User: How does this minibinder sit on its target, 6,7-dimethyl-8-ribityllumazine synthase?

Starting design: GAEEARAEIAELLAELDEMIAEVEEVAAEREAEGLPKVSNARIMQEQDPDAIPEAIDKLERAHDLHTQLDGDDGDEVTRVHIEITAAVMALRRR

Target: MTDGFAISLVVGAFHRESCETMVSEALSVASALGLDVRDEVWVPGSMEKPLATKRLLERDDIDAVVVLGIIERGETAHGHVMGQAVIQALINLQLETNKPVGVGILGPDILPEQIPPRLGPYAQSAVRAVHAMLIP

This is the structural model for those sequences.
Amino acid sequence: MTDGFAISLVVGAFHRESCETMVSEALSVASALGLDVRDEVWVPGSMEKPLATKRLLERDDIDAVVVLGIIERGETAHGHVMGQAVIQALINLQLETNKPVGVGILGPDILPEQIPPRLGPYAQSAVRAVHAMLIP
Amino acid sequence: GAEEARAEIAELLAELDEMIAEVEEVAAEREAEGLPKVSNARIMQEQDPDAIPEAIDKLERAHDLHTQLDGDDGDEVTRVHIEITAAVMALRRR
């Protein structure tokens, strides 16, 4: 039974295979929770996530967004600073729109060997966190 | 390690809870006076213009630490994620 809540996914293409795993895990949990996934929006990288998220949150038919991705230690010229800025932007979007955002972004301080065991749990937790905020 | 991350997350969230509790006392005073409801974040900003940036810094730090938890403990990862998101939503509560 669905609660009538609709969510969308915003996914960074960096580490595409891993991010495809995160999407698969998020979709599985969303289905089990009865969430309606309206969009799966892929963006080139983490800098593009806030705008994509904002556009989805501004839609009347979207109740929340789950953002997935990876910012690996040392993989970008400014990965740590970018990671902090992206996370803060996503927090601000929740305050501005009064809608939850599930922040399933690994990093910026994550090592390659830390990624595989976190793909499932962190994608799932982002969906579960959004769902928890939506139910009365 | 993960134990240190859990402890720091708990401290950050407790500090946020104290900041929010103070603001909710002001919100209760406003309601008793018949003033319009505004969000906790709005009251916090009016009380101290530095408070919202500080709260957001704490939330960002809590998220960073959350990604350092043990990935094998999915229940803990989920519980902490819910706590962080709930703190964000508490700031917007009216």

Advisor: It lays its third and fourth helices against the target. On helix 3, Ile56, Leu59, Glu60 and His63 cover the area around target Ile87, Gln88 and Ile91, while the backbone at the helix's end hydrogen-bonds to target Arg118 and Tyr122. On helix 4, His81 hydrogen-bonds to target Val103 and Ser125, and the following turns meet target Ala129, Ala132, Met133 and Leu95. These structures are computed models, and every binding outcome is a prediction drawn from them, not a measurement.

User: What happens with proline in place of Thr67?

Advisor: The mutant is predicted to bind far worse. In the parent sequence, the backbone of Thr67, on helix 3, hydrogen-bonds to target Arg118. With proline, no reliable arrangement of the complex emerges. Proline lacks the amide hydrogen a helix needs, so it may distort this turn.

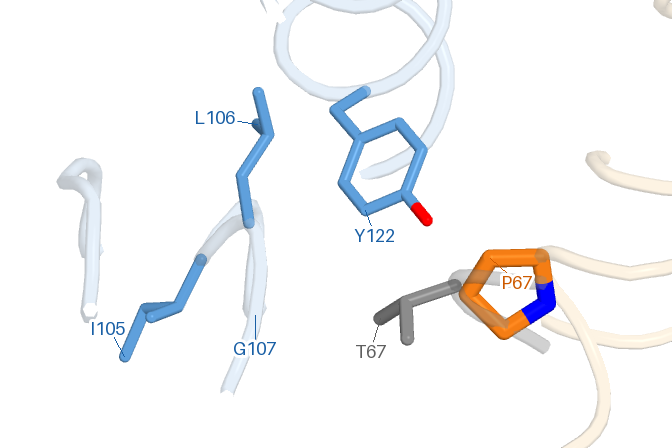
Proline in place of Thr67, with the old side chain gray, the new one orange, and target Ile105, Leu106, Gly107 and Tyr122 blue. In every panel, a dashed line is a polar contact in that particular model; only those that persist from model to model count as bonds in the text.

User: And tyrosine in place of Leu59?

Advisor: The modelled interaction gets much weaker. Leu59, on helix 3, rests against target Ile91, whereas the mutant cannot be placed with confidence. Tyrosine's bulky ring and polar hydroxyl probably fit poorly in this hydrophobic spot.

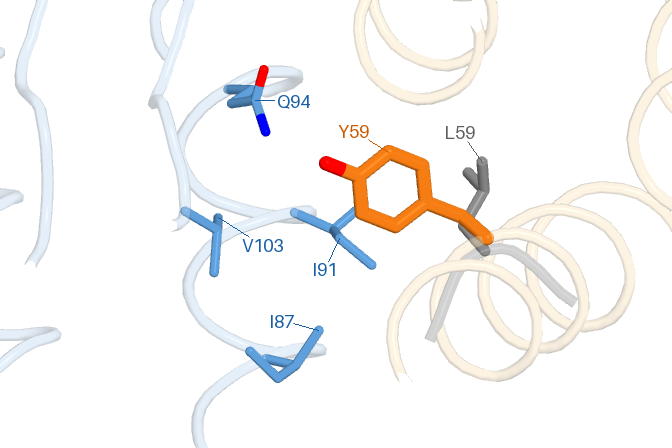
Tyrosine in place of Leu59, near target Ile87, Ile91, Gln94 and Val103.

User: What about phenylalanine in place of His81?

Advisor: This is predicted to destabilize the complex. His81 hydrogen-bonds to target Ser125 and the backbone of Val103. Phenylalanine touches target Tyr122, Ser125 and Ala126 but cannot make those bonds. Other binder residues gain and lose hydrogen bonds, apparently without making up for histidine's polar ring.

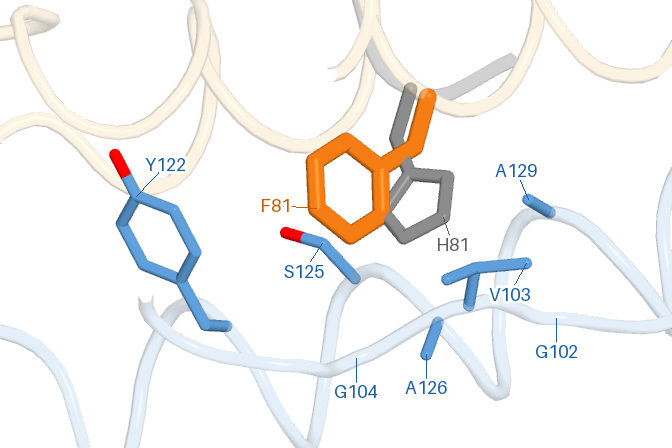
Phenylalanine in place of His81, among target Val103, Tyr122, Ser125, Ala126 and Ala129.

User: How does leucine in place of Ala86 fare?

Advisor: It is predicted to bind much worse. Ala86, on helix 4, lies against target Met133, and the mutant has no trustworthy docked position. There may be room here for little more than a methyl group.

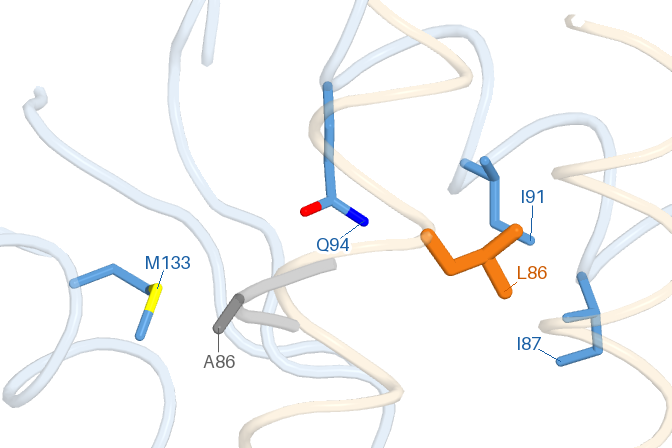
Leucine in place of Ala86, overlaid on the parent's pose, with target Ile87, Ile91, Gln94 and Met133.

User: And arginine in place of Ile82?

Advisor: The substitution is predicted to destabilize the complex severely. Ile82, on helix 4, covers target Ala129 and Ala132, while arginine finds no lasting partner. Binder His63 also loses its hydrogen bond to target Ile105, and binder His66 and Leu69 lose theirs to target Tyr122. A long, charged side chain seems ill suited to this nonpolar patch.

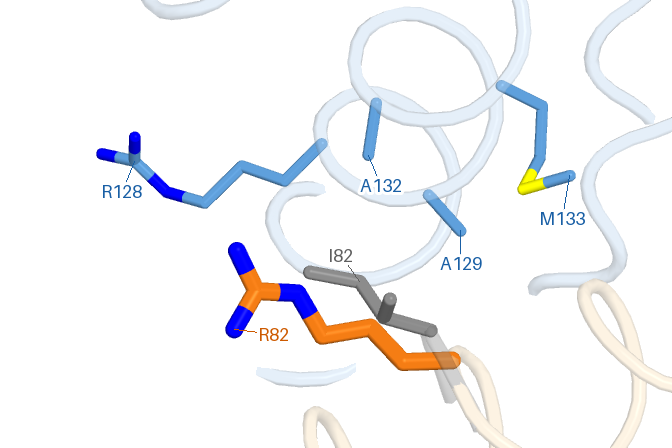
Arginine in place of Ile82, beside target Arg128, Ala129, Ala132 and Met133.

User: What does histidine in place of Val77 do?

Advisor: The modelled interaction gets weaker. Either residue, on helix 4, touches target Tyr122. Binder Asp70 gains a salt bridge to target Arg118, but binder His63, His66 and Thr67 lose contacts with target Ile105, Tyr122 and Arg118, respectively. The polar ring may unsettle its surroundings. The starting design remains the parent sequence.

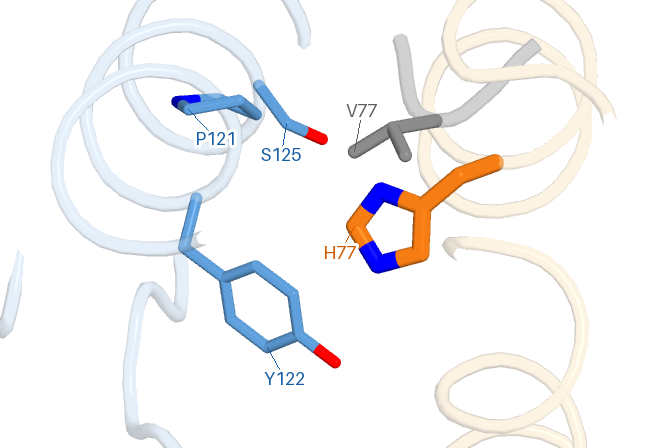
Histidine in place of Val77, near target Pro121, Tyr122 and Ser125.

User: What about proline in place of Gly71?

Advisor: This mutant is predicted to bind far better and becomes the parent sequence. Gly71, in the loop between helices 3 and 4, only grazes the target. Proline settles against target Pro117 and Arg118, although binder His81 loses its packing with target Val103. The ring probably both adds nonpolar contact and stiffens the loop.

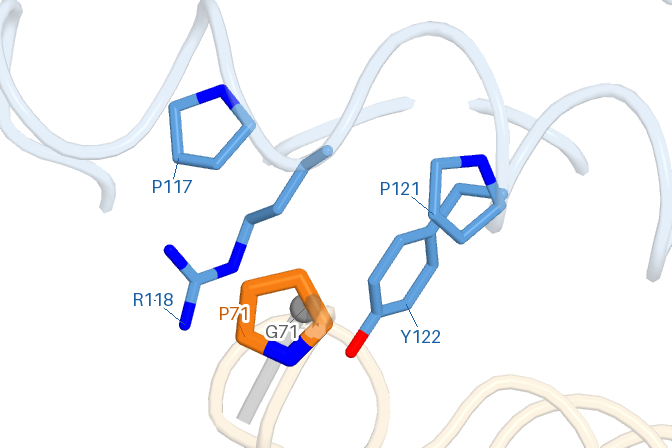
Proline in place of Gly71, with target Pro117, Arg118, Pro121 and Tyr122.

User: And leucine in place of Ile82?

Advisor: It is predicted to bind worse than the new parent sequence. The side chain's contacts shift from target Ala129 and Ala132 to Ala132 and Met133, while binder His81 again leans on target Val103. Taken with the arginine mutant, this suggests that the site favors isoleucine's shape as well as its hydrophobicity.

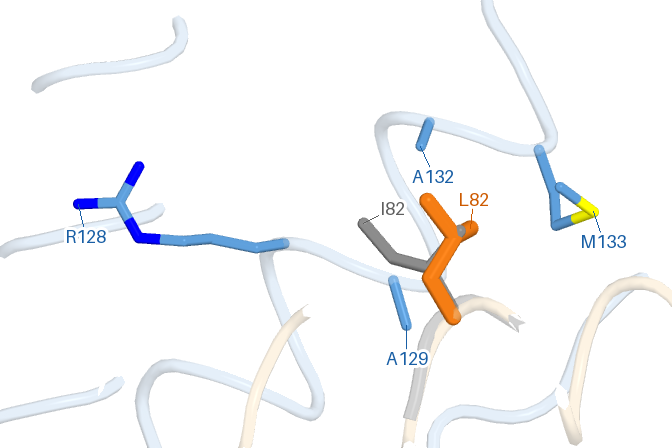
Leucine in place of Ile82, beside target Arg128, Ala129, Ala132 and Met133.

User: How does leucine in place of Asp57 compare?

Advisor: Predicted binding stays about the same, so aspartate remains. Asp57, on helix 3, hydrogen-bonds to target Gln88, which leucine merely brushes. Binder His81 regains packing with target Val103, and binder Gln68 loses a hydrogen bond to target Gln114. Aspartate's bond seems to add little, perhaps because water competes for it.

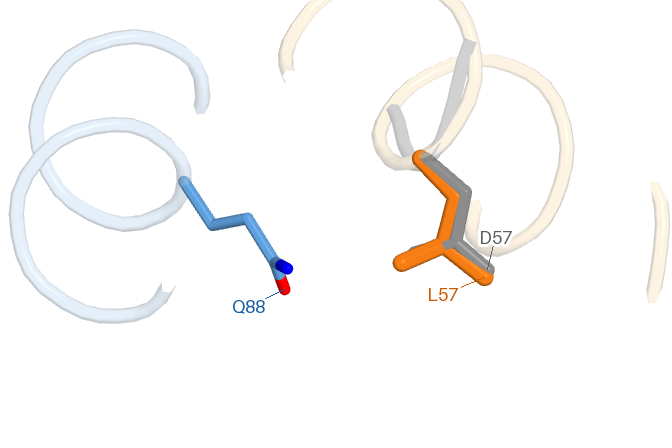
Leucine in place of Asp57, next to target Gln88.

User: What happens with serine in place of Glu60?

Advisor: The modelled interaction is essentially unchanged, and glutamate stays. Glu60 stretches from helix 3 across target Gln84, Ile87 and Gln88, of which serine reaches only Gln88. Binder Gln68 also loses a hydrogen bond to the backbone of target Asp109. The longer reach appears dispensable.

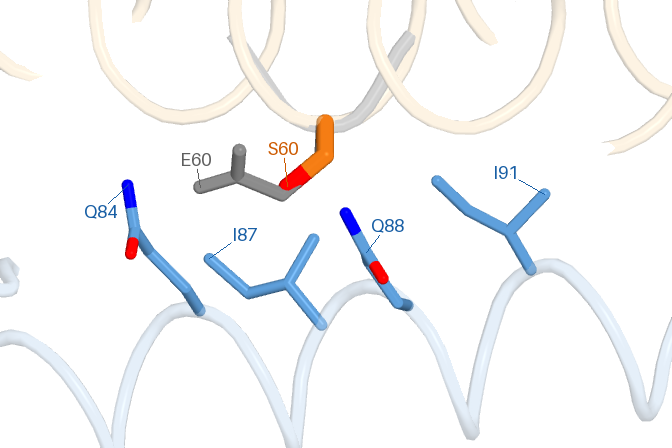
Serine in place of Glu60, near target Gln84, Ile87, Gln88 and Ile91.

User: And isoleucine in place of Val77?

Advisor: The mutant is predicted to bind about as well and is not carried forward. Isoleucine keeps valine's contact with target Tyr122 and adds target Pro121. Unlike histidine, it preserves the branched, nonpolar character, which may be why it is tolerated.

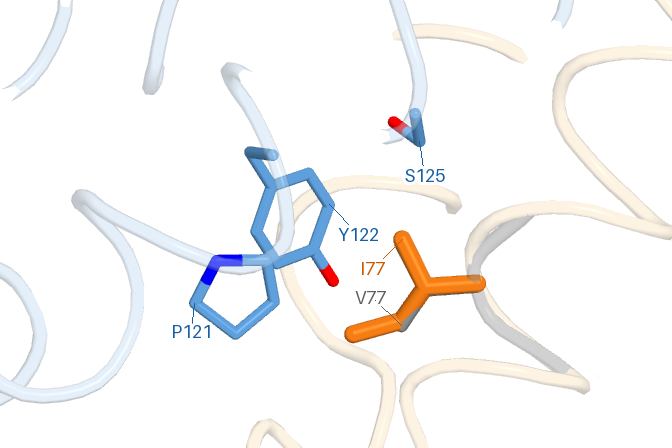
Isoleucine in place of Val77, near target Pro121, Tyr122 and Ser125.

User: What does isoleucine in place of Asp64 do?

Advisor: It is predicted to stabilize the complex and joins Pro71 in the parent sequence. Asp64, on helix 3, only skims target His80, Gly107, Pro108 and Asp109, whereas isoleucine sits against Pro108. Binder Glu60 gains hydrogen bonds to target Gln84 and Gln88, while binder Gln68 loses its bond to target Asp109. A nonpolar group likely suits the proline ring, and removing a negative charge near target Asp109 may help.

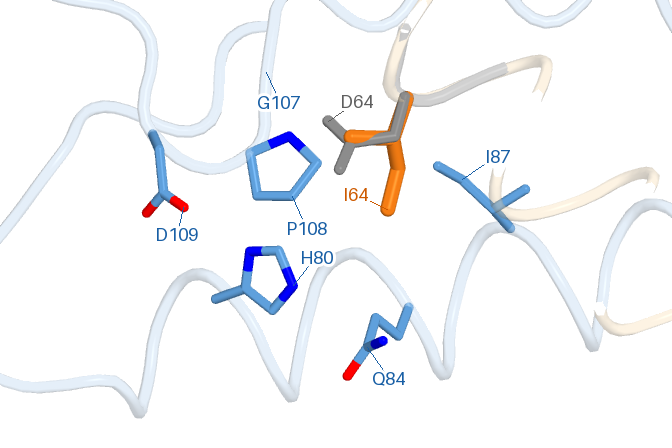
Isoleucine in place of Asp64, with target His80, Gln84, Gly107, Pro108 and Asp109.

User: With Ile64 present, what about leucine in place of Asp57?

Advisor: Again, predicted binding hardly moves, and Asp57 stays. The hydrogen bond to target Gln88 gives way to a glancing touch, so it looks expendable in both backgrounds.

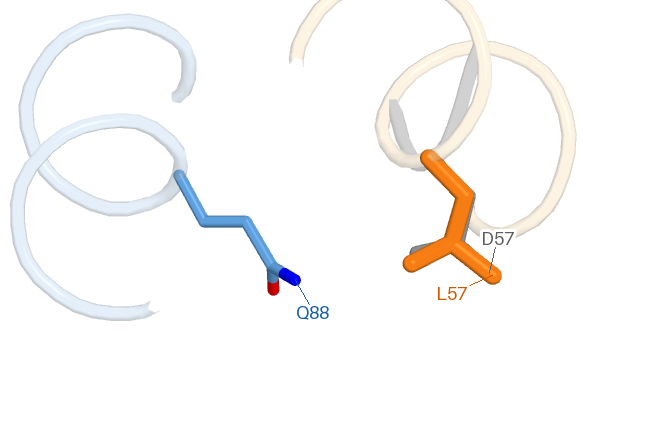
Leucine in place of Asp57, beside target Gln88.

User: And glutamine in place of Thr78?

Advisor: The complex is predicted to be about as stable, so threonine is retained. Both polar side chains lie against target Arg128 from helix 4, and glutamine's extra length brings no new contact.

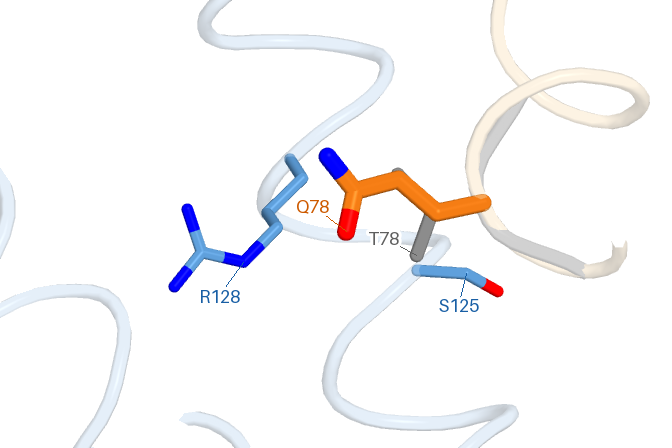
Glutamine in place of Thr78, near target Ser125 and Arg128.

User: How does threonine in place of Glu60 fare?

Advisor: The modelled interaction holds roughly steady, and the parent sequence stands. Threonine still touches target Gln84 and Ile87 but lacks glutamate's hydrogen bonds to target Gln84 and Gln88, and binder Asp57 loses its bond too. Binder Ile64 and Thr67 pick up contacts with target Gln84 and Ile110, respectively, which may compensate.

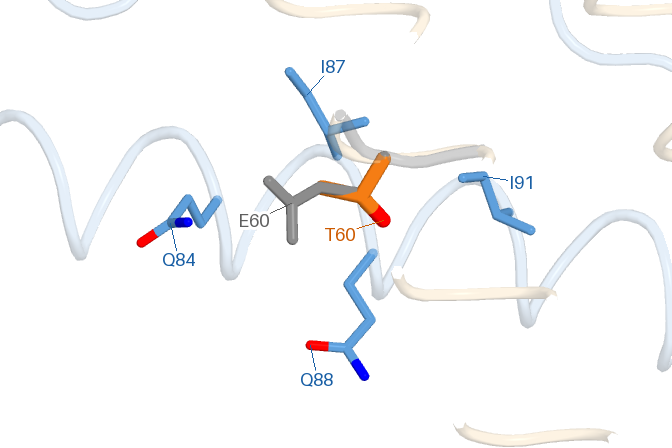
Threonine in place of Glu60, near target Gln84, Ile87, Gln88 and Ile91.

User: What about aspartate in place of Pro71?

Advisor: That mutant is predicted to bind worse, so proline stays. Aspartate gives up the contacts with target Pro117 and Arg118 and scarcely reaches target Pro121. Contacts also shift at binder Thr67, Gln68 and Met89. Like glycine, aspartate lacks the rigid, nonpolar ring that seems to suit this loop.

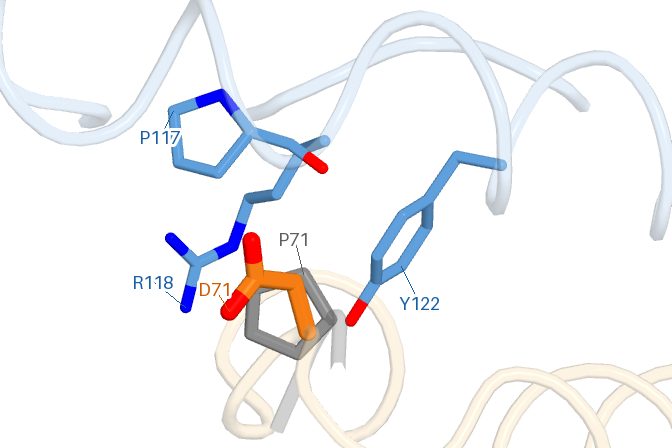
Aspartate in place of Pro71, with target Pro117, Arg118 and Tyr122.

User: Which design comes out best overall?

Advisor: The one with proline in place of Gly71 and isoleucine in place of Asp64, which is predicted to bind far better than the start.

Its sequence: GAEEARAEIAELLAELDEMIAEVEEVAAEREAEGLPKVSNARIMQEQDPDAIPEAIDKLERAHILHTQLDPDDGDEVTRVHIEITAAVMALRRR

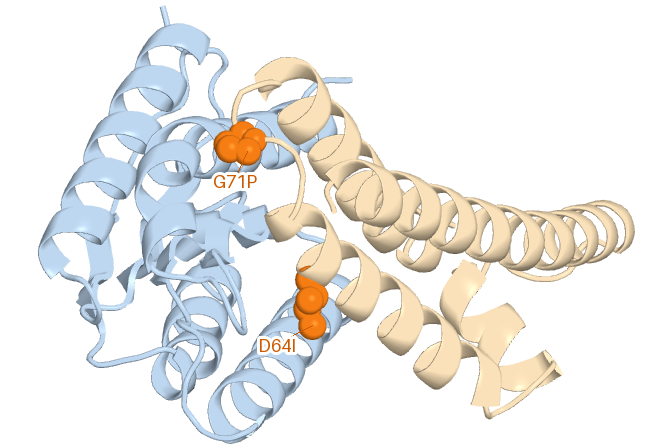
The whole complex, with the target pale blue, the binder pale orange, and binder Ile64 and Pro71 as orange spheres.

User: What does this target want from a binder?

Advisor: The predictions favor closely fitting nonpolar side chains around a polar anchor, binder His81, which hydrogen-bonds to target Val103 and Ser125. On the binder, they favor leucine at 59 against target Ile91, valine or isoleucine at 77 against target Tyr122, isoleucine at 82 over target Ala129 and Ala132, and a small alanine at 86 beside target Met133. The predicted gains come from nonpolar contact near target prolines: binder Pro71 meets Pro117, and binder Ile64 meets Pro108.

Binder positions 57, 60 and 78 tolerate the replacements tried, so gaining or losing a contact need not change predicted binding. The predictions argue against extra bulk at 59 or 86, histidine at 77, phenylalanine at 81, arginine or even leucine at 82, and glycine or aspartate at 71. They favor proline in the loop at 71, but disfavor it within the helix at 67.